A binder for this site on a HigA-family addiction module antidote protein from Chloroflexota has a mixed surface to satisfy. Hydrophobic side chains, which favor burial, lie among charged ones, which are costly to strip of water unless they receive a polar partner.

Target sequence: MATEVFESGPVDAPVHPGEILGEELEARGLSPRELALQMGRPARAIVEIVRCRRAISPTTALDLERVLGVPARLWMNLQAFYSLDMARLRRENTA

Starting binder, an 87-residue minibinder: MSEEEKKYTVESFREDIKEAINGKGKESKPEEQGELLKNVDEDLIKALFAVFKEAFKEAKTQKQIRRLNFALGNFVDLLKEAKAANQ

This is the structural model for those sequences.
């Protein structure tokens, strides 16, 4: 008896902008807490973003631009890609 | 004391983009890239964009694509600043 398991190809998981922010901070030697201090934000807010539990809002993106020198639009692009990817996955799960 | 400065070159840029695609090293290096772009010309611009063209051809995962797009966006903004400064 032969059993064949059909397996679709690998599927990339959606990429939360917190992953990229976390990598950028590590490369700069800057902790999420230190970043929050420089932004004038609670450390919890930045930690939640880096842990991929909180979206990057436009206000946060502007603060990231001010502190890190990375244009706000790039953070918003990452967030938009993630939000769209997640919405597509939700539709697949309900269909 | 060493008189020879460590100069950031197109090859340095290529290595940094390769590291960035895999999440190692800085995905943006505004100081180093700004130094490279102080005397930007058309040949340099072509060479630097060719680095990104090569990197996008090698990317295999969505995360690698996101890292490259992030690095490219930072580079484009620095290039715009360098061109304005050279007027």

Every structure and binding effect described here is computed, not measured. Each variant is built on and compared with the reference, the best design so far.

## Variant 1: F70→L

F70 lies in the binder's fourth helix. The starting design has no reliable modelled pose, so its contacts are unknown. Predicted affinity for F70→L is compromised. The variant also lacks a dependable pose, leaving no contacts to explain the loss.

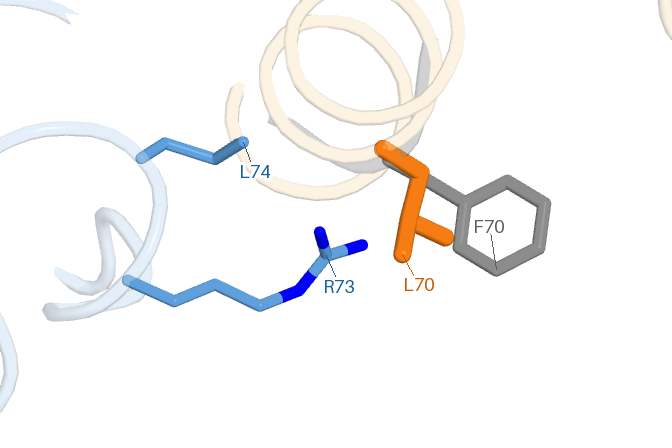
F70→L near target R73 and L74, with the old binder laid onto the new pose; in close-ups, old side chains are gray, new ones orange and target residues blue. The close-ups each come from a single predicted structure, whose polar contacts are dashed; the description keeps to bonds found in a majority of the models.

## Variant 2: K26→I + E27→A

These neighboring charged residues sit in a binder loop, with no contacts yet assignable. With K26→I + E27→A in place, the target is predicted to be engaged far better than by the reference.

A defined pose emerges, in which I26 and A27 both make backbone hydrogen bonds to target E24. Shedding long, charged side chains may let the loop approach closely, though neither swap can be credited alone. This pair becomes the reference.

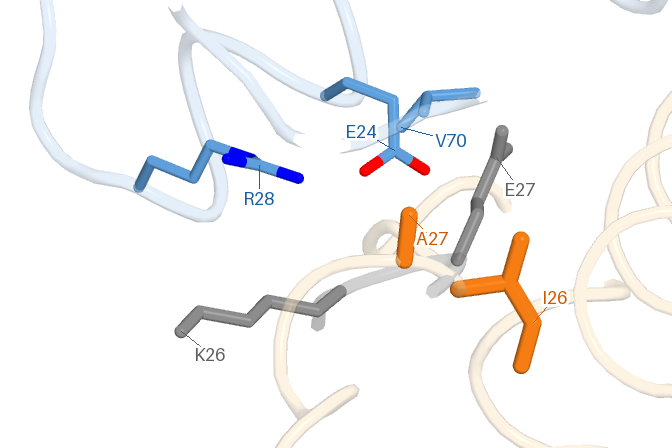
K26→I + E27→A near target E24, R28 and V70, with the old binder laid onto the new pose.

## Variant 3: F70→Y

Binder F70 now rests against target I20, V70, L74, W75 and L78, a hydrophobic patch. With F70→Y, the binder is predicted to underperform the reference.

Y70 hydrogen-bonds to target E24 but leaves L74 and L78. The loop's bonds to E24 vanish, as does binder Q62's packing on target D12. The hydroxyl probably shifts the ring and competes with the loop for E24.

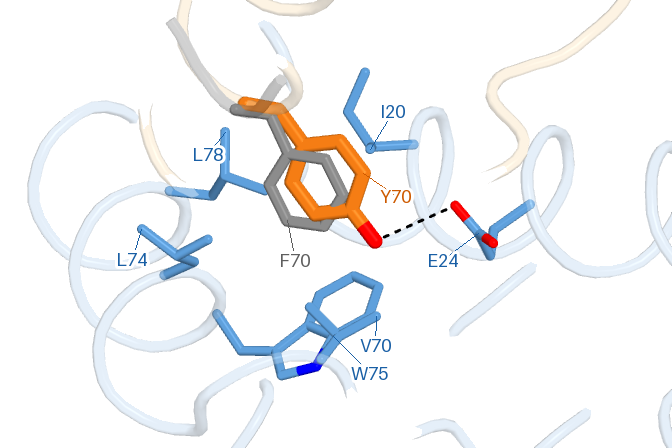
F70→Y with target I20, E24, V70, L74, W75 and L78.

## Variant 4: G23→N + R66→Y

Binder loop residue G23 grazes target E23. R66, in helix 4, lies along target V15, L78 and F81 and forms a salt bridge with D85. Judged against the reference, G23→N + R66→Y confers greatly diminished predicted binding.

No reliable pose remains. A rigid ring may fit poorly where arginine could bend, or the loop may need glycine's flexibility.

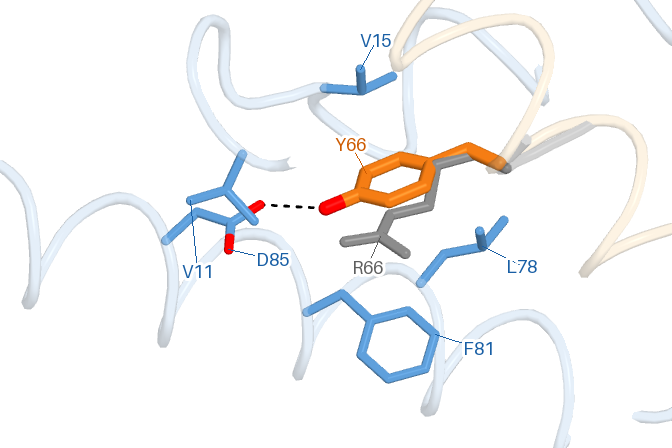
R66→Y with target V11, V15, L78, F81 and D85.

## Variant 5: I26→V + F70→Y

Binder I26 bonds to target E24 through its backbone, while F70 covers the hydrophobic patch. With I26→V + F70→Y, predicted affinity decreases.

V26 has no stable contact, and binder A27 loses its bond to E24. Y70 again bonds to E24 and leaves L74 and L78, although binder N74 picks up target L74. Tyrosine alone disrupts the loop similarly, so valine need not be the cause.

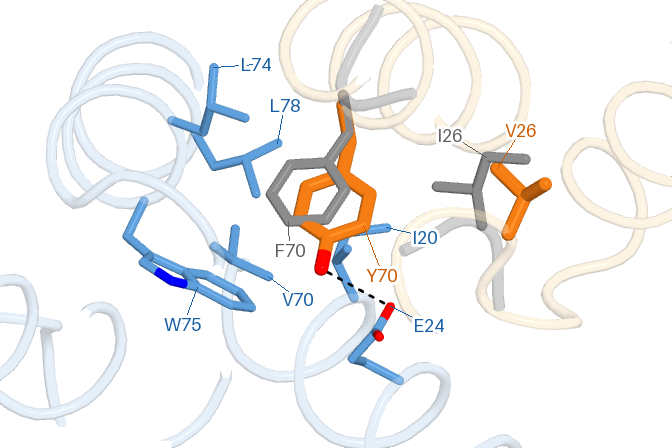
I26→V + F70→Y with target I20, E24, V70, L74, W75 and L78.

## Variant 6: R66→L

Binder R66 combines packing on target V15, L78 and F81 with its bridge to D85. Predicted affinity for R66→L is essentially unaltered, and the reference stays.

L66 keeps V15 and F81 but gives up L78 and the bridge, while binder Q62 slips off V15. The charge therefore seems dispensable, and arginine may serve largely through its hydrocarbon stem.

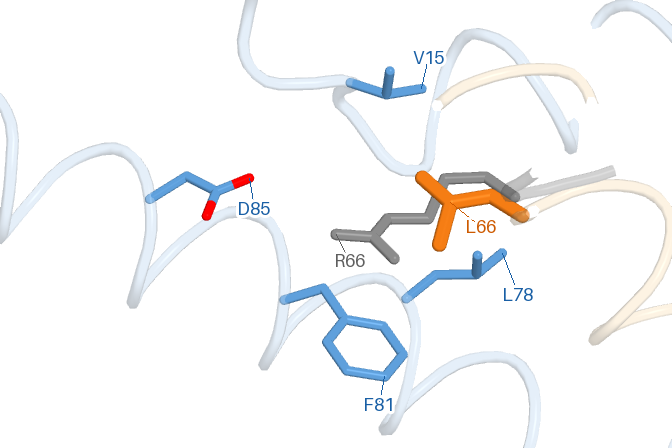
R66→L with target V15, L78, F81 and D85.

## Variant 7: A27→F + Q62→H

Binder A27 makes a backbone bond to target E24. Q62, in helix 4, packs on target D12 and V15, with a backbone hydrogen bond to D12 and another hydrogen bond to D85. With A27→F + Q62→H, modelled engagement is worse than the reference's.

F27 only brushes target E24, R28 and V70. H62 keeps just the D85 bond, and binder R66 loses target L78. Either ring could be a poor fit where a smaller or more flexible residue sat.

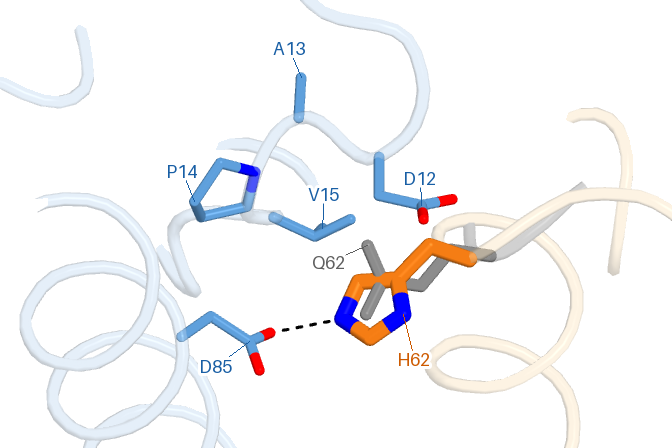
Q62→H with target D12, A13, P14, V15 and D85.

## Variant 8: R67→K + D77→M

In helix 4, binder R67 pairs with target E23, while D77 pairs with target R73 and touches P71. Carrying R67→K + D77→M, the binder is expected to perform like the reference, which is retained.

K67 preserves the E23 salt bridge and adds packing on I20, and M77 keeps only P71. Binder I26 loses its bond to target E24, and binder K63 its packing on E19. Lysine appears an adequate cation here, though gains and losses may cancel.

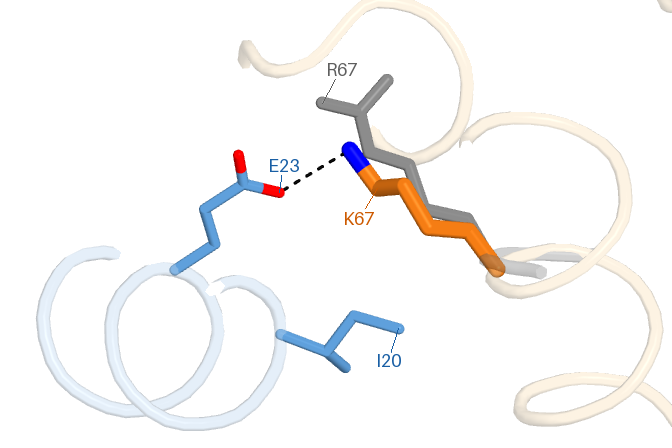
R67→K with target I20 and E23.

## Variant 9: A27→G + G73→H

Binder A27 bonds to target E24, and G73, in helix 4, barely reaches target R73 and L74. Relative to the reference, A27→G + G73→H confers diminished predicted binding.

G27 loses steady contact, and H73 merely skims L74. Binder I26 gains packing on target E24 and V70, and binder N74 on L74, but Q62, R66 and F70 lose target D12, L78 and I20, respectively. A looser loop or a helix displaced by histidine could be responsible.

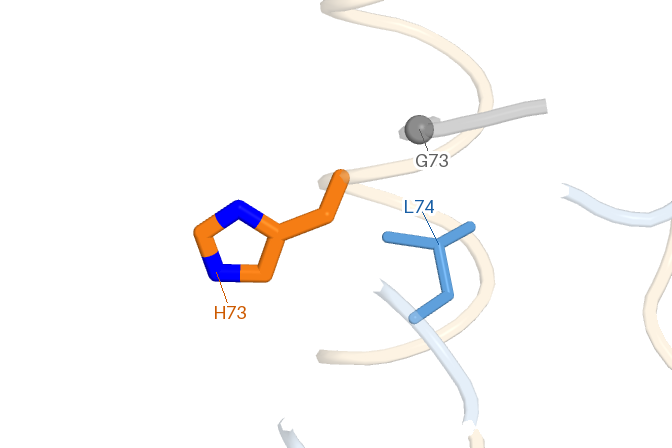
G73→H with target L74.

## Variant 10: Q62→E + R67→W

Binder Q62 contacts target D12, V15 and D85, and R67 bridges to E23. Given Q62→E + R67→W, affinity is expected to fall steeply.

The pose is no longer dependable. Glutamate would put negative charge between two target aspartates, while tryptophan removes E23's positive partner and adds bulk. Either could suffice.

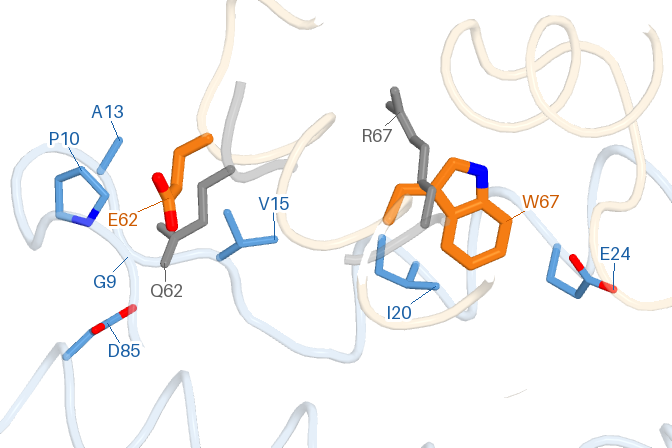
Q62→E + R67→W with target G9, P10, A13, V15, I20, E24 and D85.

## Variant 11: Q33→W

Q33, in the binder's second helix, has no lasting contact with the target. Predicted affinity for Q33→W is greatly improved, and this variant becomes the reference.

W33 makes no steady contact either, and the only addition is binder A27 packing on target A27. The contacts do not explain so large a gain. Tryptophan might steady the binder's fold or the nearby loop.

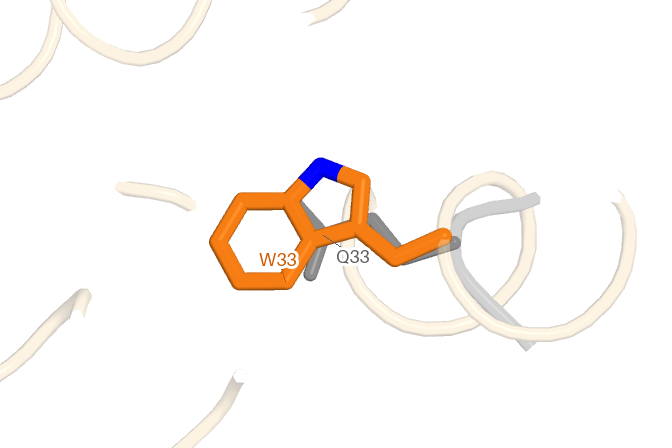
Q33→W, with no target residue close enough to be drawn.

## Variant 12: I21→M + D77→E

Binder I21, in helix 1, has no stable target contact, while D77 forms a salt bridge with target R73. With I21→M + D77→E in place, the target is predicted to be engaged better than by the reference. Both swaps carry forward.

M21 remains out of steady contact, and E77 packs on target P71 instead of bridging to R73. The longer side chain may sit more comfortably, or methionine may improve internal packing. The contacts cannot settle which.

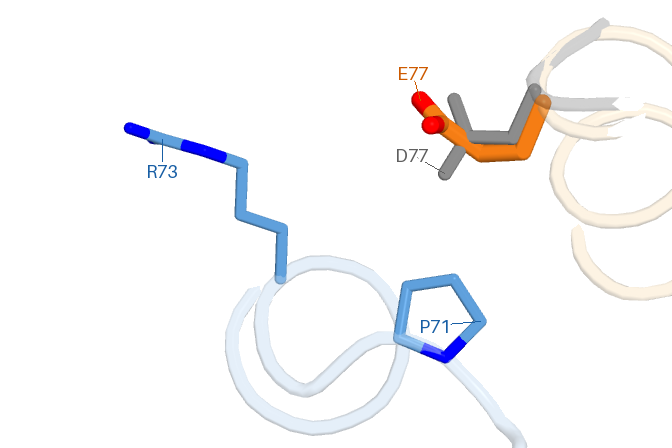
D77→E with target P71 and R73.

## Variant 13: S28→T

Binder loop residue S28 makes no consistent target contact. With S28→T, modelled performance is about that of the reference, which stays.

T28 only grazes target R28, so its extra methyl probably buries too little surface to matter.

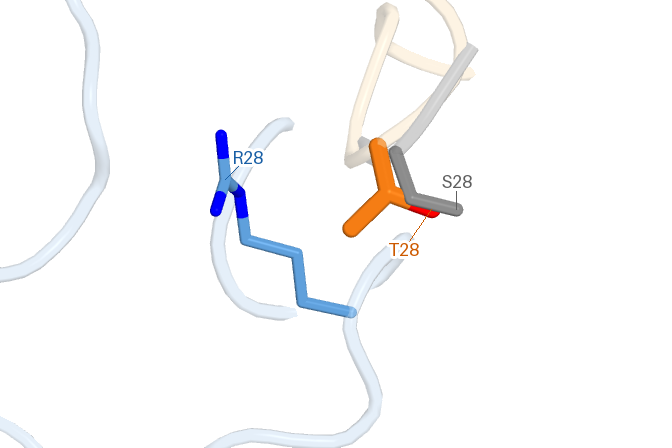
S28→T with target R28.

## Variant 14: I26→S + G73→Q

Binder I26 holds its backbone bond to target E24, and G73 lightly touches target L74. Against the reference, I26→S + G73→Q confers sharply diminished predicted binding.

S26 hydrogen-bonds to E24, while Q73 packs on L74 and bonds to target N77. Binder R67 also gains target I20. However, binder A27 loses its packing on target A27 and its backbone bond to R28, and F70 loses E24. The new contacts seem to come at the cost of the loop's seating, through either swap.

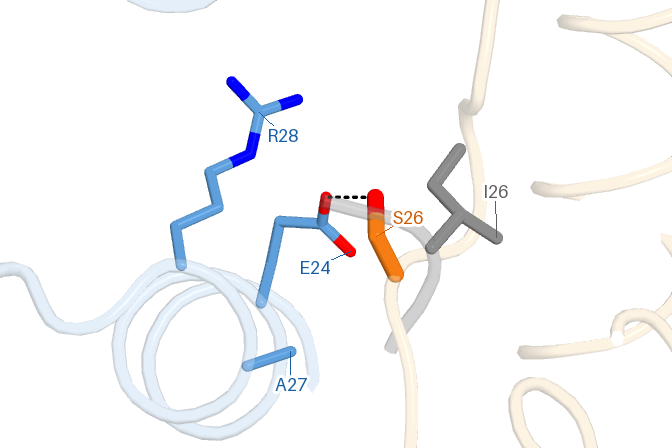
I26→S with target E24, A27 and R28.

## Variant 15: R66→K + N74→E

Binder R66 packs on target V15, L78 and F81 and bridges to D85. N74, also in helix 4, rests on target L74. With R66→K + N74→E, affinity is predicted to decrease.

K66 keeps the packing without the bridge, E74 touches target V70 and L74, and binder Q62 loses V15. Leucine at 66 gave up the same bridge at little cost, so suspicion falls on placing a carboxylate against hydrophobic residues, though lysine is not cleared.

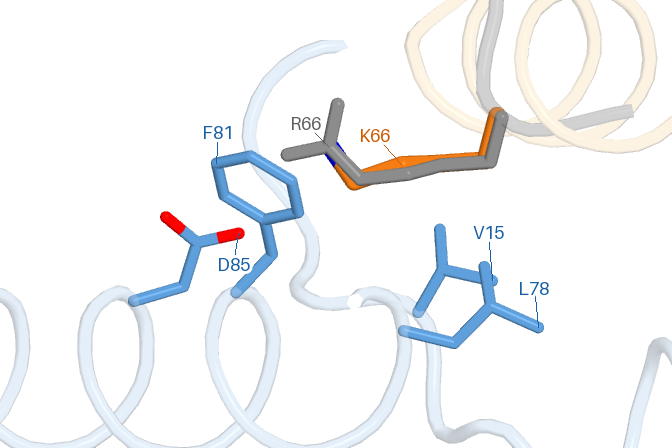
R66→K with target V15, L78, F81 and D85.

## Variant 16: I26→L

Binder I26 contacts target E24 through a backbone hydrogen bond. Predicted affinity for I26→L is about unaltered, so the reference stands.

L26 keeps the bond and adds packing on E24. An interaction made by the backbone can plausibly accept either isomer.

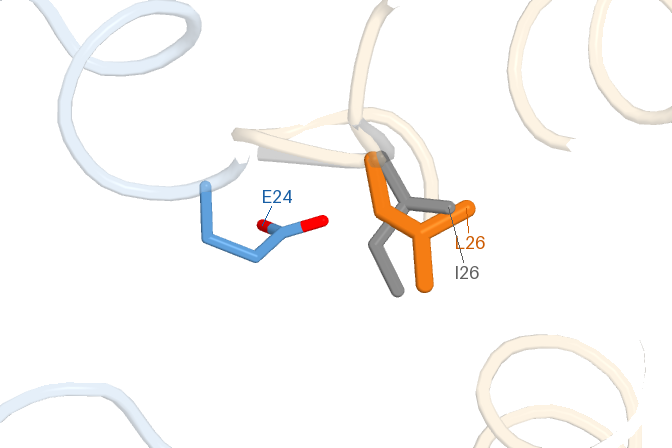
I26→L with target E24.

## What this target wants

The best design is variant 12, carrying I21→M + K26→I + E27→A + Q33→W + D77→E. It has a confidently modelled interface and is predicted to bind far better than the start.

Final sequence: MSEEEKKYTVESFREDIKEAMNGKGIASKPEEWGELLKNVDEDLIKALFAVFKEAFKEAKTQKQIRRLNFALGNFVELLKEAKAANQ

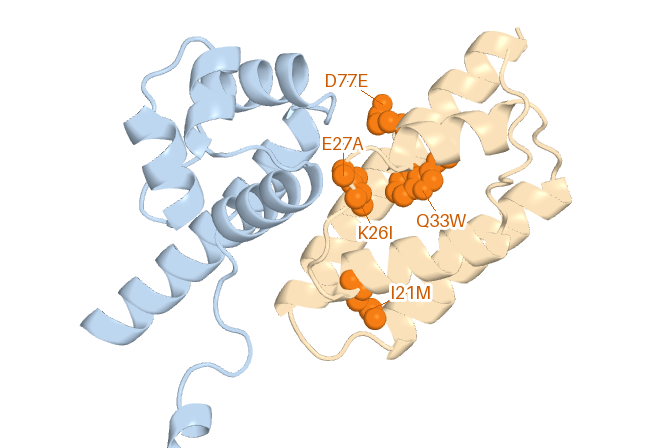
The final complex, with the target pale blue, the binder pale orange and side chains that differ from the start as orange spheres.

The predictions favor an interface carried by binder helix 4 and the loop around positions 26 and 27. At its center, phenylalanine at 70 covers target I20, V70, L74, W75 and L78, and both leucine and tyrosine fare worse. Position 66 suits an aliphatic stretch against target V15 and F81, from arginine or leucine.

Around this core, the favored designs keep neutral glutamine at 62 beside target D12, lysine at 63 for E19, and arginine or lysine at 67 for E23. Asparagine at 74 and glutamate at 77 rest on target L74 and P71. The loop does best with isoleucine or leucine at 26 and alanine at 27, offering its backbone to target E24 and R28. Tryptophan at 33 is strongly favored despite making no steady contact, and methionine at 21 is favored together with E77.

The predictions argue for caution with rings at 27, 62, 66 or 67, acids at 62 or 74, serine at 26, and replacing the glycines at 23, 73 or adding one at 27, although these were all tested in pairs. Above all, they discourage adding a hydrogen bond that displaces existing packing or unseats the loop.